User: What is the target?

Advisor: It is a WXG100 family type VII secretion target from Mesobacillus zeae. The site is a long, mostly helical surface, with nonpolar side chains flanked by many acidic ones.

User: The binder is an 82-residue minibinder, and these are the sequences.

Target: MESTETRELSRAFAEATMDAYEKQRKLLSDIQNYANDWSGKARDEFDALVNEVEVLFHHHITDLNDISNELLAAAGEIDRVREEIERQKEQERLRSLTYGASRDFYSV

Starting binder: MVDFLREALEDFEDNMEDQEEYEERIEELIKENSKYAGRLISLYRNSVDTDSEIYEALKELKRAAEDVERRRRRKRRRRRRR

This is the structural model for those sequences.
């Protein structure tokens, strides 16, 4: 996978992170508006489920963000390795010329 | 009504369908750069598991909301008969 494709995937997960955050915000707002006049034991049980959903959303958002950052770091490393390989190839070419040994490399 | 919870469930069904595309792209990266394989696999698997857990939790929340609505409808009928 090239670094460009890796960065595109990182951006997709960054977008997914923001989408999950917006979904959480909207859901919690809708719940409060919907259950505003609810009370008693049934409301307490409902609130416990809401808290579970909120915790799961937080973990999901954190994981999506971490995936995005890890992919971005991977893209940078792919670029660094490519630059090093190109540098090594140029050094080998120059050494071959400096040695005055122009062997036949035409067939490779 | 609990229409907003049905909407949230539908949104998460769409997310689950998108996961196959992301999985294929992450696997391709892993094949080319094994250095990142362990952490990316772990993070992605956690994300998939959490997404499924949210979906199931939303189903439970919707059921609980429907129970509250049924109880409130019974109370309204009893008030009318006073």
């Amino acid at each position: 996978m090239e670094s460009t494709e890796t960065r595109e995937l990182s951006r997709a997960f960054a977008e997914a992170t923001m989408d999950a955050y917006e979904k959480q915000r909207k859901l919690l707002s809708d719940i409060q508006n919907y259950a505003n006049d609810w009370s008693g034991k049934a409301r307490d049980e409902f609130d416990a489920l809401v808290n579970e959903v909120e915790v799961l959303f937080h973990h999901h958002i954190t994981d999506l963000n971490d995936i995005s950052n890890e992919l971005l770091a991977a893209a940078g490393e792919i670029d660094r390795v490519r630059e090093e390989i190109e540098r090594q190839k140029e050094q080998e070419r120059l050494r071959s010329l400096t040695y005055g040994a122009s062997r036949d490399f035409y067939s490779v | 009504m609990v229409d907003f919870l049905r909407e949230a469930l539908e949104d998460f069904e769409d997310n689950m369908e998108d996961q196959e595309e992301y999985e294929e792209r992450i696997e391709e990266l892993i094949k080319e750069n094994s250095k990142y394989a362990g952490r990316l696999i772990s993070l992605y698997r956690n994300s998939v598991d959490t997404d499924s857990e949210i979906y199931e939790a939303l189903k439970e929340l919707k059921r609980a909301a429907e129970d509250v609505e049924r109880r409130r409808r019974r109370k309204r009928r009893r008030r009318r008969r006073r």

How are swaps in the binder judged?

Advisor: Every structure and every effect on binding here is computed by a prediction model, not measured. Each variant is compared with the parent, the leading design at that point.

User: With D11->Y, R39->K and L43->Y, would the binder be expected to hold the target more firmly?

Advisor: No, far less firmly, and no reliable bound structure emerges. In the parent, binder D11 touches target K23, R39 forms a salt bridge with target E70, and L43 rests on target D66 and I67. Tyrosine may be too bulky at 43, but the swaps can't be separated.

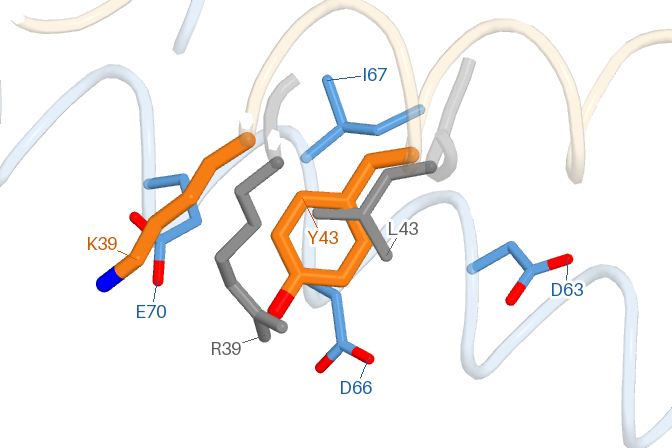
Binder swaps L43->Y and R39->K near target D63, D66, I67 and E70, with old side chains gray, new ones orange and target residues blue. Each close-up shows one of several predicted models, with close polar atoms joined by dashes; the discussion ignores those that don't recur across predictions.

User: Do L29->V and T50->Y make a better binder in the predictions?

Advisor: Yes, they do, and this becomes the parent. Binder Y50 keeps threonine's contacts with target L56 and H60 and adds H59 and D63, plausibly because its ring covers more surface. Binder V29 stays against target T6 and trades M1 for L71. Either swap could be responsible.

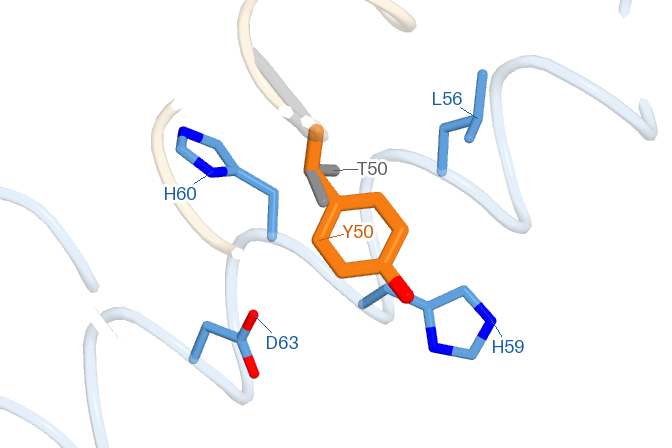
Binder T50->Y with target L56, H59, H60 and D63.

User: Is predicted binding impaired by D11->N and R39->H?

Advisor: Yes, badly. Binder R39 bridges to target D66 and E70, whereas H39 offers just a hydrogen bond and contact with E70. Binder N11 hardly reaches target K23. Losing a positive charge beside those acids is a likely cost, though both positions changed.

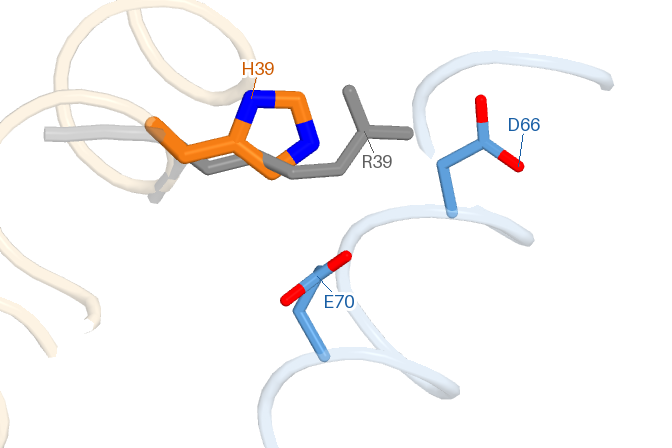
Binder R39->H with target D66 and E70.

User: Do L58->F and R72->Y disrupt the modelled association?

Advisor: Yes, severely. Binder F58 extends from target V53 to L27 and F57 as well, while Y72 stays against target W38 but loses arginine's salt bridge to D37. The missing charge or crowding by the new ring could outweigh the added contacts.

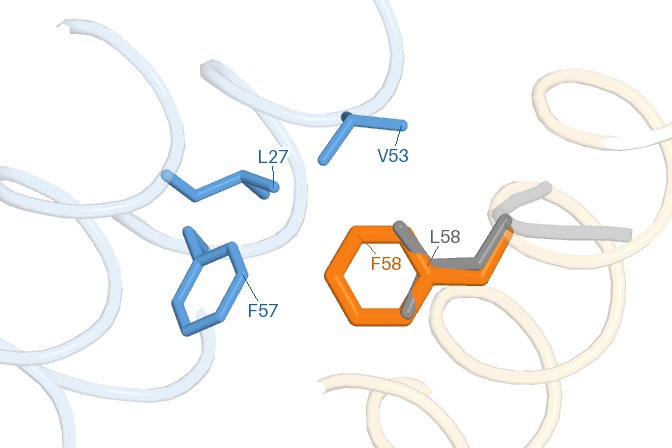
Binder L58->F with target L27, V53 and F57.

User: Classify the variant with Y36->H, V68->H and E69->D as predicted to enhance affinity, reduce it or be neutral.

Advisor: Affinity-enhancing, by prediction, so it is the new parent. Binder H36 gives up target E77 and a hydrogen bond to the A73 backbone, but bonds to E70. Binder H68 adds a hydrogen bond to target W38, which valine's side chain cannot make, and D69 retains the one to target Y34. The histidines may suit these partly polar spots, though neither is tested alone.

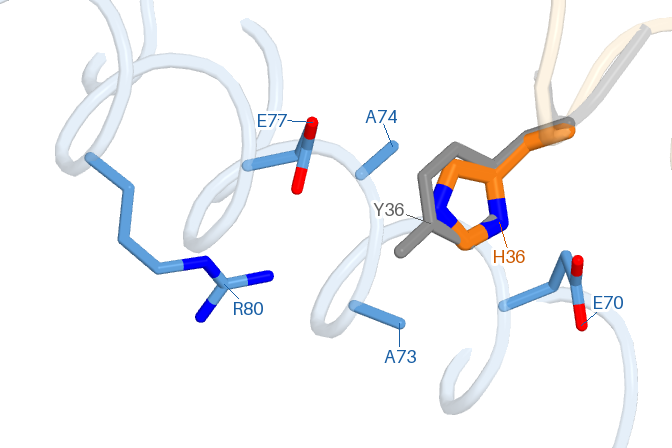
Binder Y36->H with target E70, A73, A74, E77 and R80.

User: Would F4->L, D51->E and E60->K be expected to tighten the grip?

Advisor: No, it is predicted to be about as firm as before. Binder L4 keeps target L27 and D30 but lets go of I31 and Y34, which the binder's M1 picks up. Binder E51 still touches target H60, and K60 meets target L49 while ending a like-charge encounter with E52. Gains and losses may cancel.

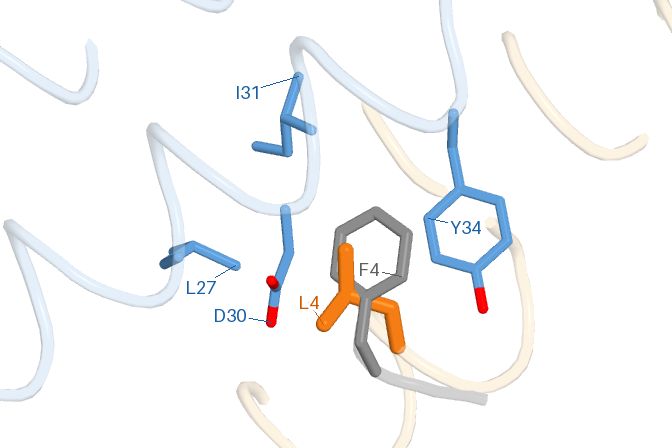
Binder F4->L with target L27, D30, I31 and Y34.

User: Do R25->E, V29->I and Y50->R make this a better binder?

Advisor: No, a much worse one in the model. Binder R50 gains a salt bridge to target D63 but leaves L56, and I29 loses target T6. Binder E25 keeps target L9 and adds M1, yet brings negative charge to an acidic helix. The new bridge evidently can't offset the combined changes.

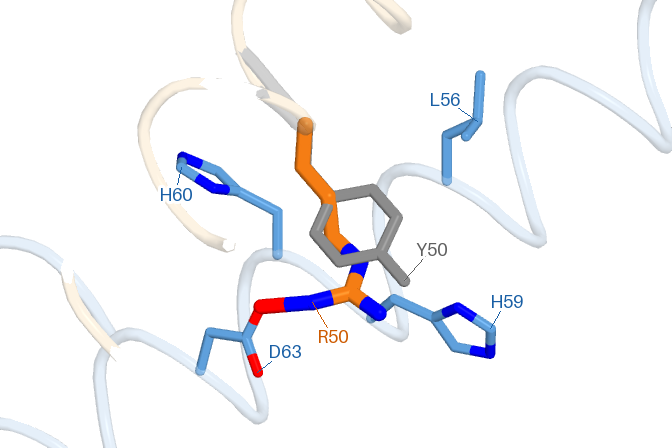
Binder Y50->R with target L56, H59, H60 and D63.

User: Is binding expected to suffer with Y22->F, L61->Y and A64->H?

Advisor: Yes, greatly. Binder L61 sits among target I31, F46, L49 and V50, and tyrosine there loses V50. Binder H64 presses on target L49, which alanine only skims, while F22 keeps target L9 and F13 and adds A12. Larger, more polar side chains at 61 and 64 probably fit this greasy patch poorly.

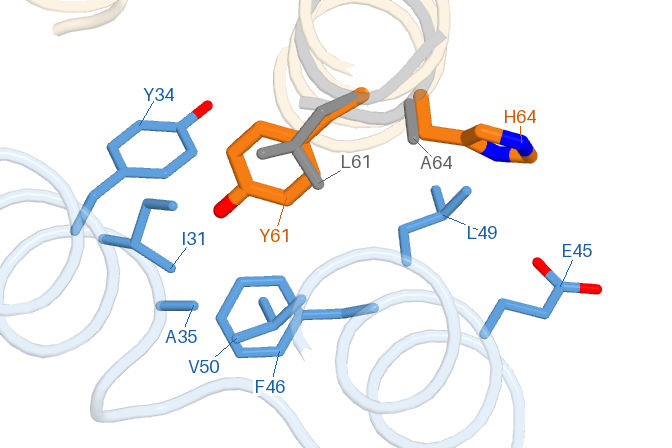
Binder L61->Y and A64->H with target I31, Y34, A35, E45, F46, L49 and V50.

User: Do N15->D, R25->L and S47->A disrupt association?

Advisor: No, predicted association is essentially unaffected, and the parent stays. Binder D15 turns a faint contact with target K23 into a salt bridge, L25 keeps target L9 and adds M1, and the backbone of A47 hydrogen-bonds to target H60. The contacts don't explain why nothing is gained.

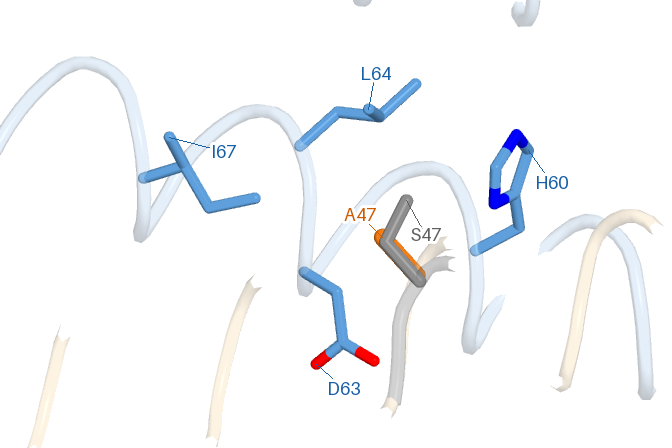
Binder S47->A with target H60, D63, L64 and I67.

User: How would the predictions classify F4->W, L58->I and L61->H?

Advisor: As strongly affinity-reducing, with no trustworthy placement of the binder. In the parent, F4 covers target L27, D30, I31 and Y34, L58 meets target V53, and L61 fills the patch around target F46. A polar histidine in that patch is one suspect, but added bulk at 4 or altered branching at 58 could also matter.

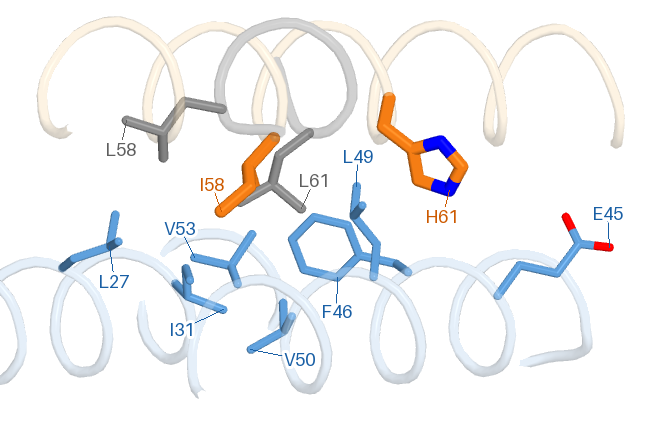
Binder L61->H and L58->I with target L27, I31, E45, F46, L49, V50 and V53.

User: With N15->D, N33->S and D51->S, would the modelled hold be firmer?

Advisor: Yes, firmer, and this variant takes over as parent. Binder D15 again pairs with target K23. Binder S33 gives up a hydrogen bond to the target A74 backbone, and S51 draws back from target H60. Elsewhere, binder F12, Y22 and E32 gain target H60, A12 and I78, respectively. Since N15->D also appeared in a neutral variant, the serines may contribute, perhaps by letting the helices settle differently.

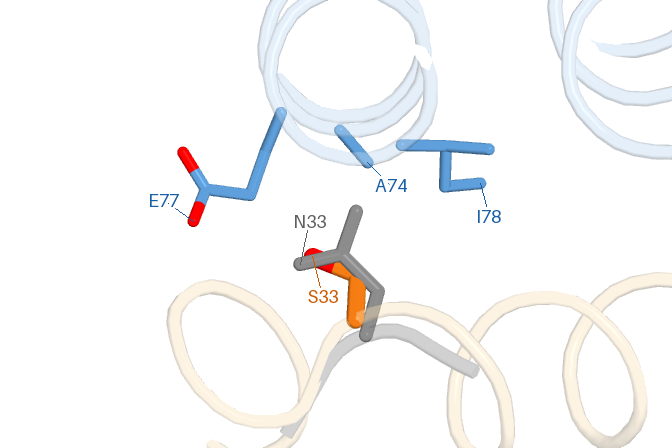
Binder N33->S with target A74, E77 and I78.

User: Do M1->G, F12->Q and R25->L improve the binder?

Advisor: No, it is predicted to be no different. Binder Q12 largely loses the ring's contacts with target F57 and H60, L25 touches target L9 as arginine does, and binder residue 1 only brushes target Y34 either way. The F12 contacts seem dispensable here.

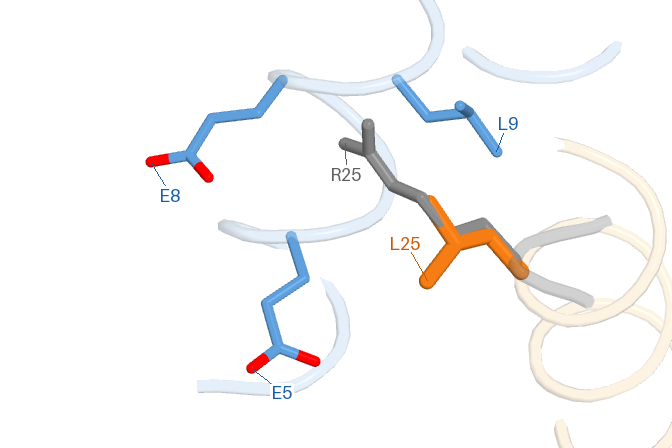
Binder R25->L with target E5, E8 and L9.

User: Is binding impaired by D11->E, R25->L and E32->A?

Advisor: No, the model has it preserved. Binder A32 removes an acid from beside target E2, keeps I78 and meets M1. Binder L25 lies against target M1 and L9, and E11, like aspartate, scarcely reaches target K23. Easing that repulsion brings no evident benefit in this combination.

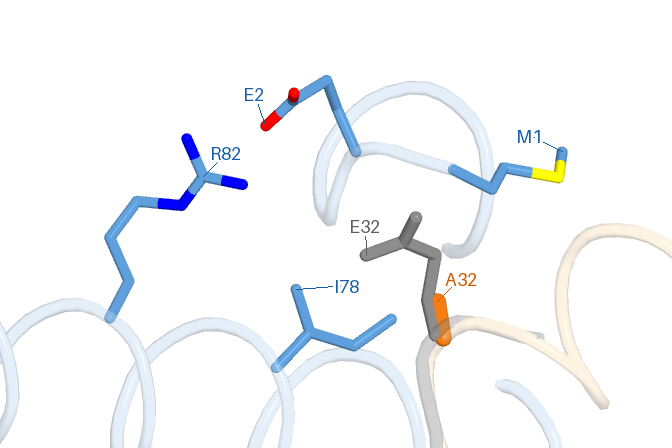
Binder E32->A with target M1, E2, I78 and R82.

User: Would L40->Y, L58->F and R72->E disrupt the computed association?

Advisor: Yes, drastically, leaving no dependable bound arrangement. In the parent, binder L40 rests on target E70 and L71, and L58 on target L27 and V53, so rings may crowd both places. Binder E72 would also put an acid where arginine pairs with target D37. Positions 58 and 72 again change together, so their effects remain entangled.

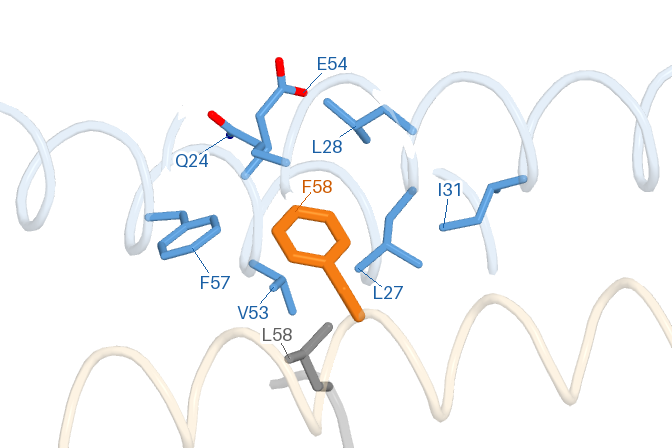
Binder L58->F with target Q24, L27, L28, I31, V53, E54 and F57.

User: Are Y22->L and E53->Q enhancing, reducing or neutral for predicted affinity?

Advisor: Neutral, as modelled. Binder L22 loses target A12 but keeps L9 and F13, and Q53 touches target L56 just as glutamate does. Apparently neither the ring at 22 nor the charge at 53 is essential.

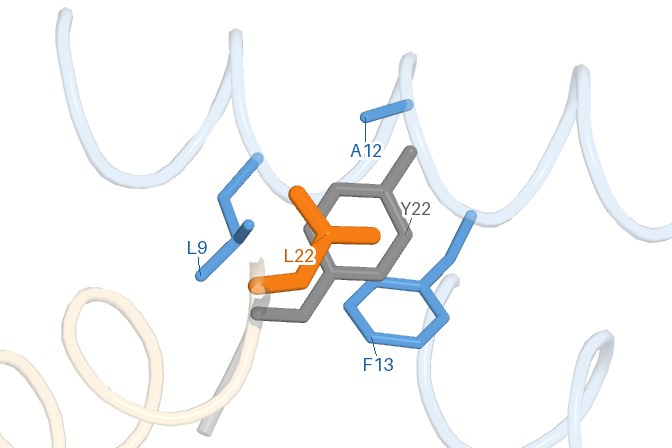
Binder Y22->L with target L9, A12 and F13.

User: Would F12->Q and E60->N give a firmer hold?

Advisor: No, the predicted hold is much the same. Binder Q12 again retreats from target F57 and H60. Binder N60 sheds the charge near target E52, along with most of its contact with L49. Both positions appear tolerant.

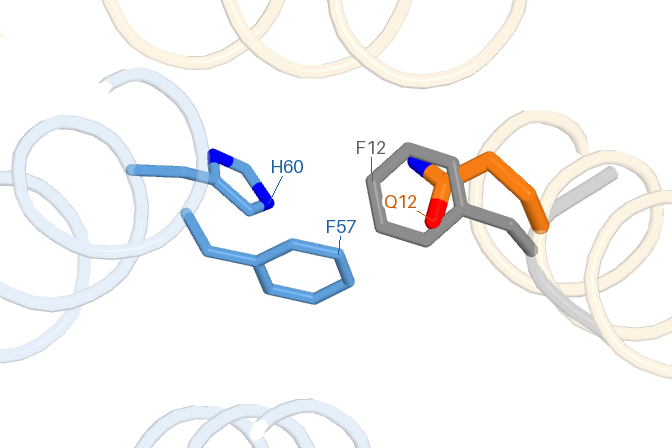
Binder F12->Q with target F57 and H60.

User: Do A57->W and H68->F make a better binder?

Advisor: No, a far worse one by prediction. Binder W57 reaches target L49 and V53, where alanine hardly touches the surface. Binder F68 has no consistent target contact, losing histidine's hold on Y34 and hydrogen bond to W38. The distant salt bridge from binder R39 to target E70 also goes, so the tryptophan may be prying the binder out of position.

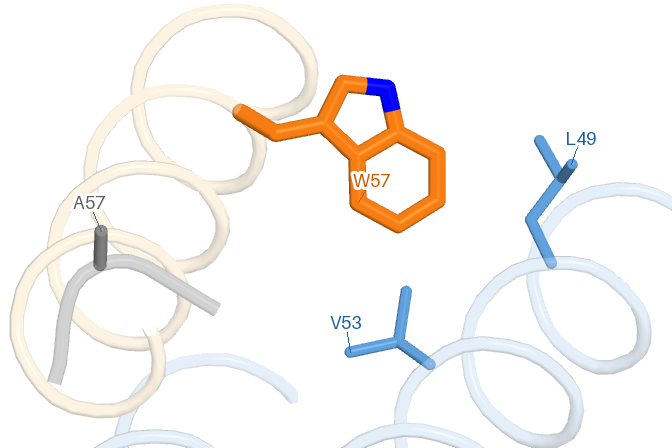
Binder A57->W with target L49 and V53, the old binder overlaid on the new pose.

User: Which design comes out on top?

Advisor: The parent carrying L29->V, T50->Y, Y36->H, V68->H, E69->D, N15->D, N33->S and D51->S. It is predicted to bind far better than the start, with a confidently modelled interface.

Final binder: MVDFLREALEDFEDDMEDQEEYEERIEEVIKESSKHAGRLISLYRNSVDYSSEIYEALKELKRAAEDHDRRRRRKRRRRRRR

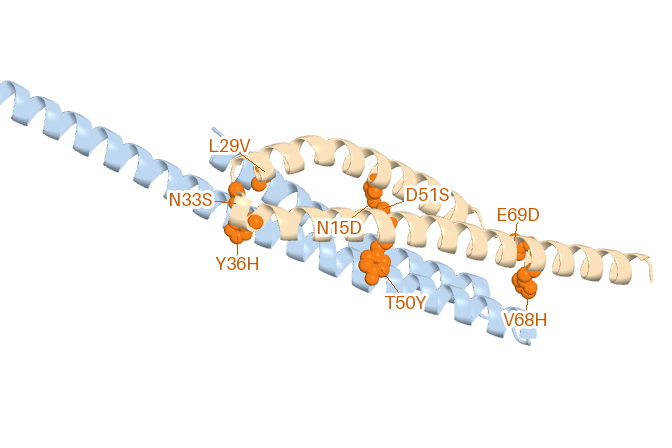
The final complex, with the target pale blue, the binder pale orange and side chains that differ from the start as orange spheres.

User: What does this target want from a binder?

Advisor: The predictions favor a nonpolar strip of moderately sized side chains, although grouped swaps make each position's role an inference. Binder I26, V29, L40 and L43 cover the region around target L9, F13, I67 and L71. Binder I54, L58 and L61 continue across target F57, V53, L49 and F46, with small alanines at 57 and 64. Binder Y50 spreads a ring over target L56, H59 and H60.

Around that strip, they favor matched polar partners: binder R39 for target D66 and E70, R72 for target D37, and D15 for target K23. Hydrogen bonds join binder H36 to target E70, H68 to target W38, and D69 to target Y34. Small serines suit binder 33 and 51, while 12, 22, 25, 53 and 60 accept some substitutions.

The predictions argue against bulky rings at binder 40, 43, 57, 58 and 64, polar rings at 61, and replacing R39, Y50 or R72. Extra contacts or a new salt bridge do not by themselves ensure better predicted binding.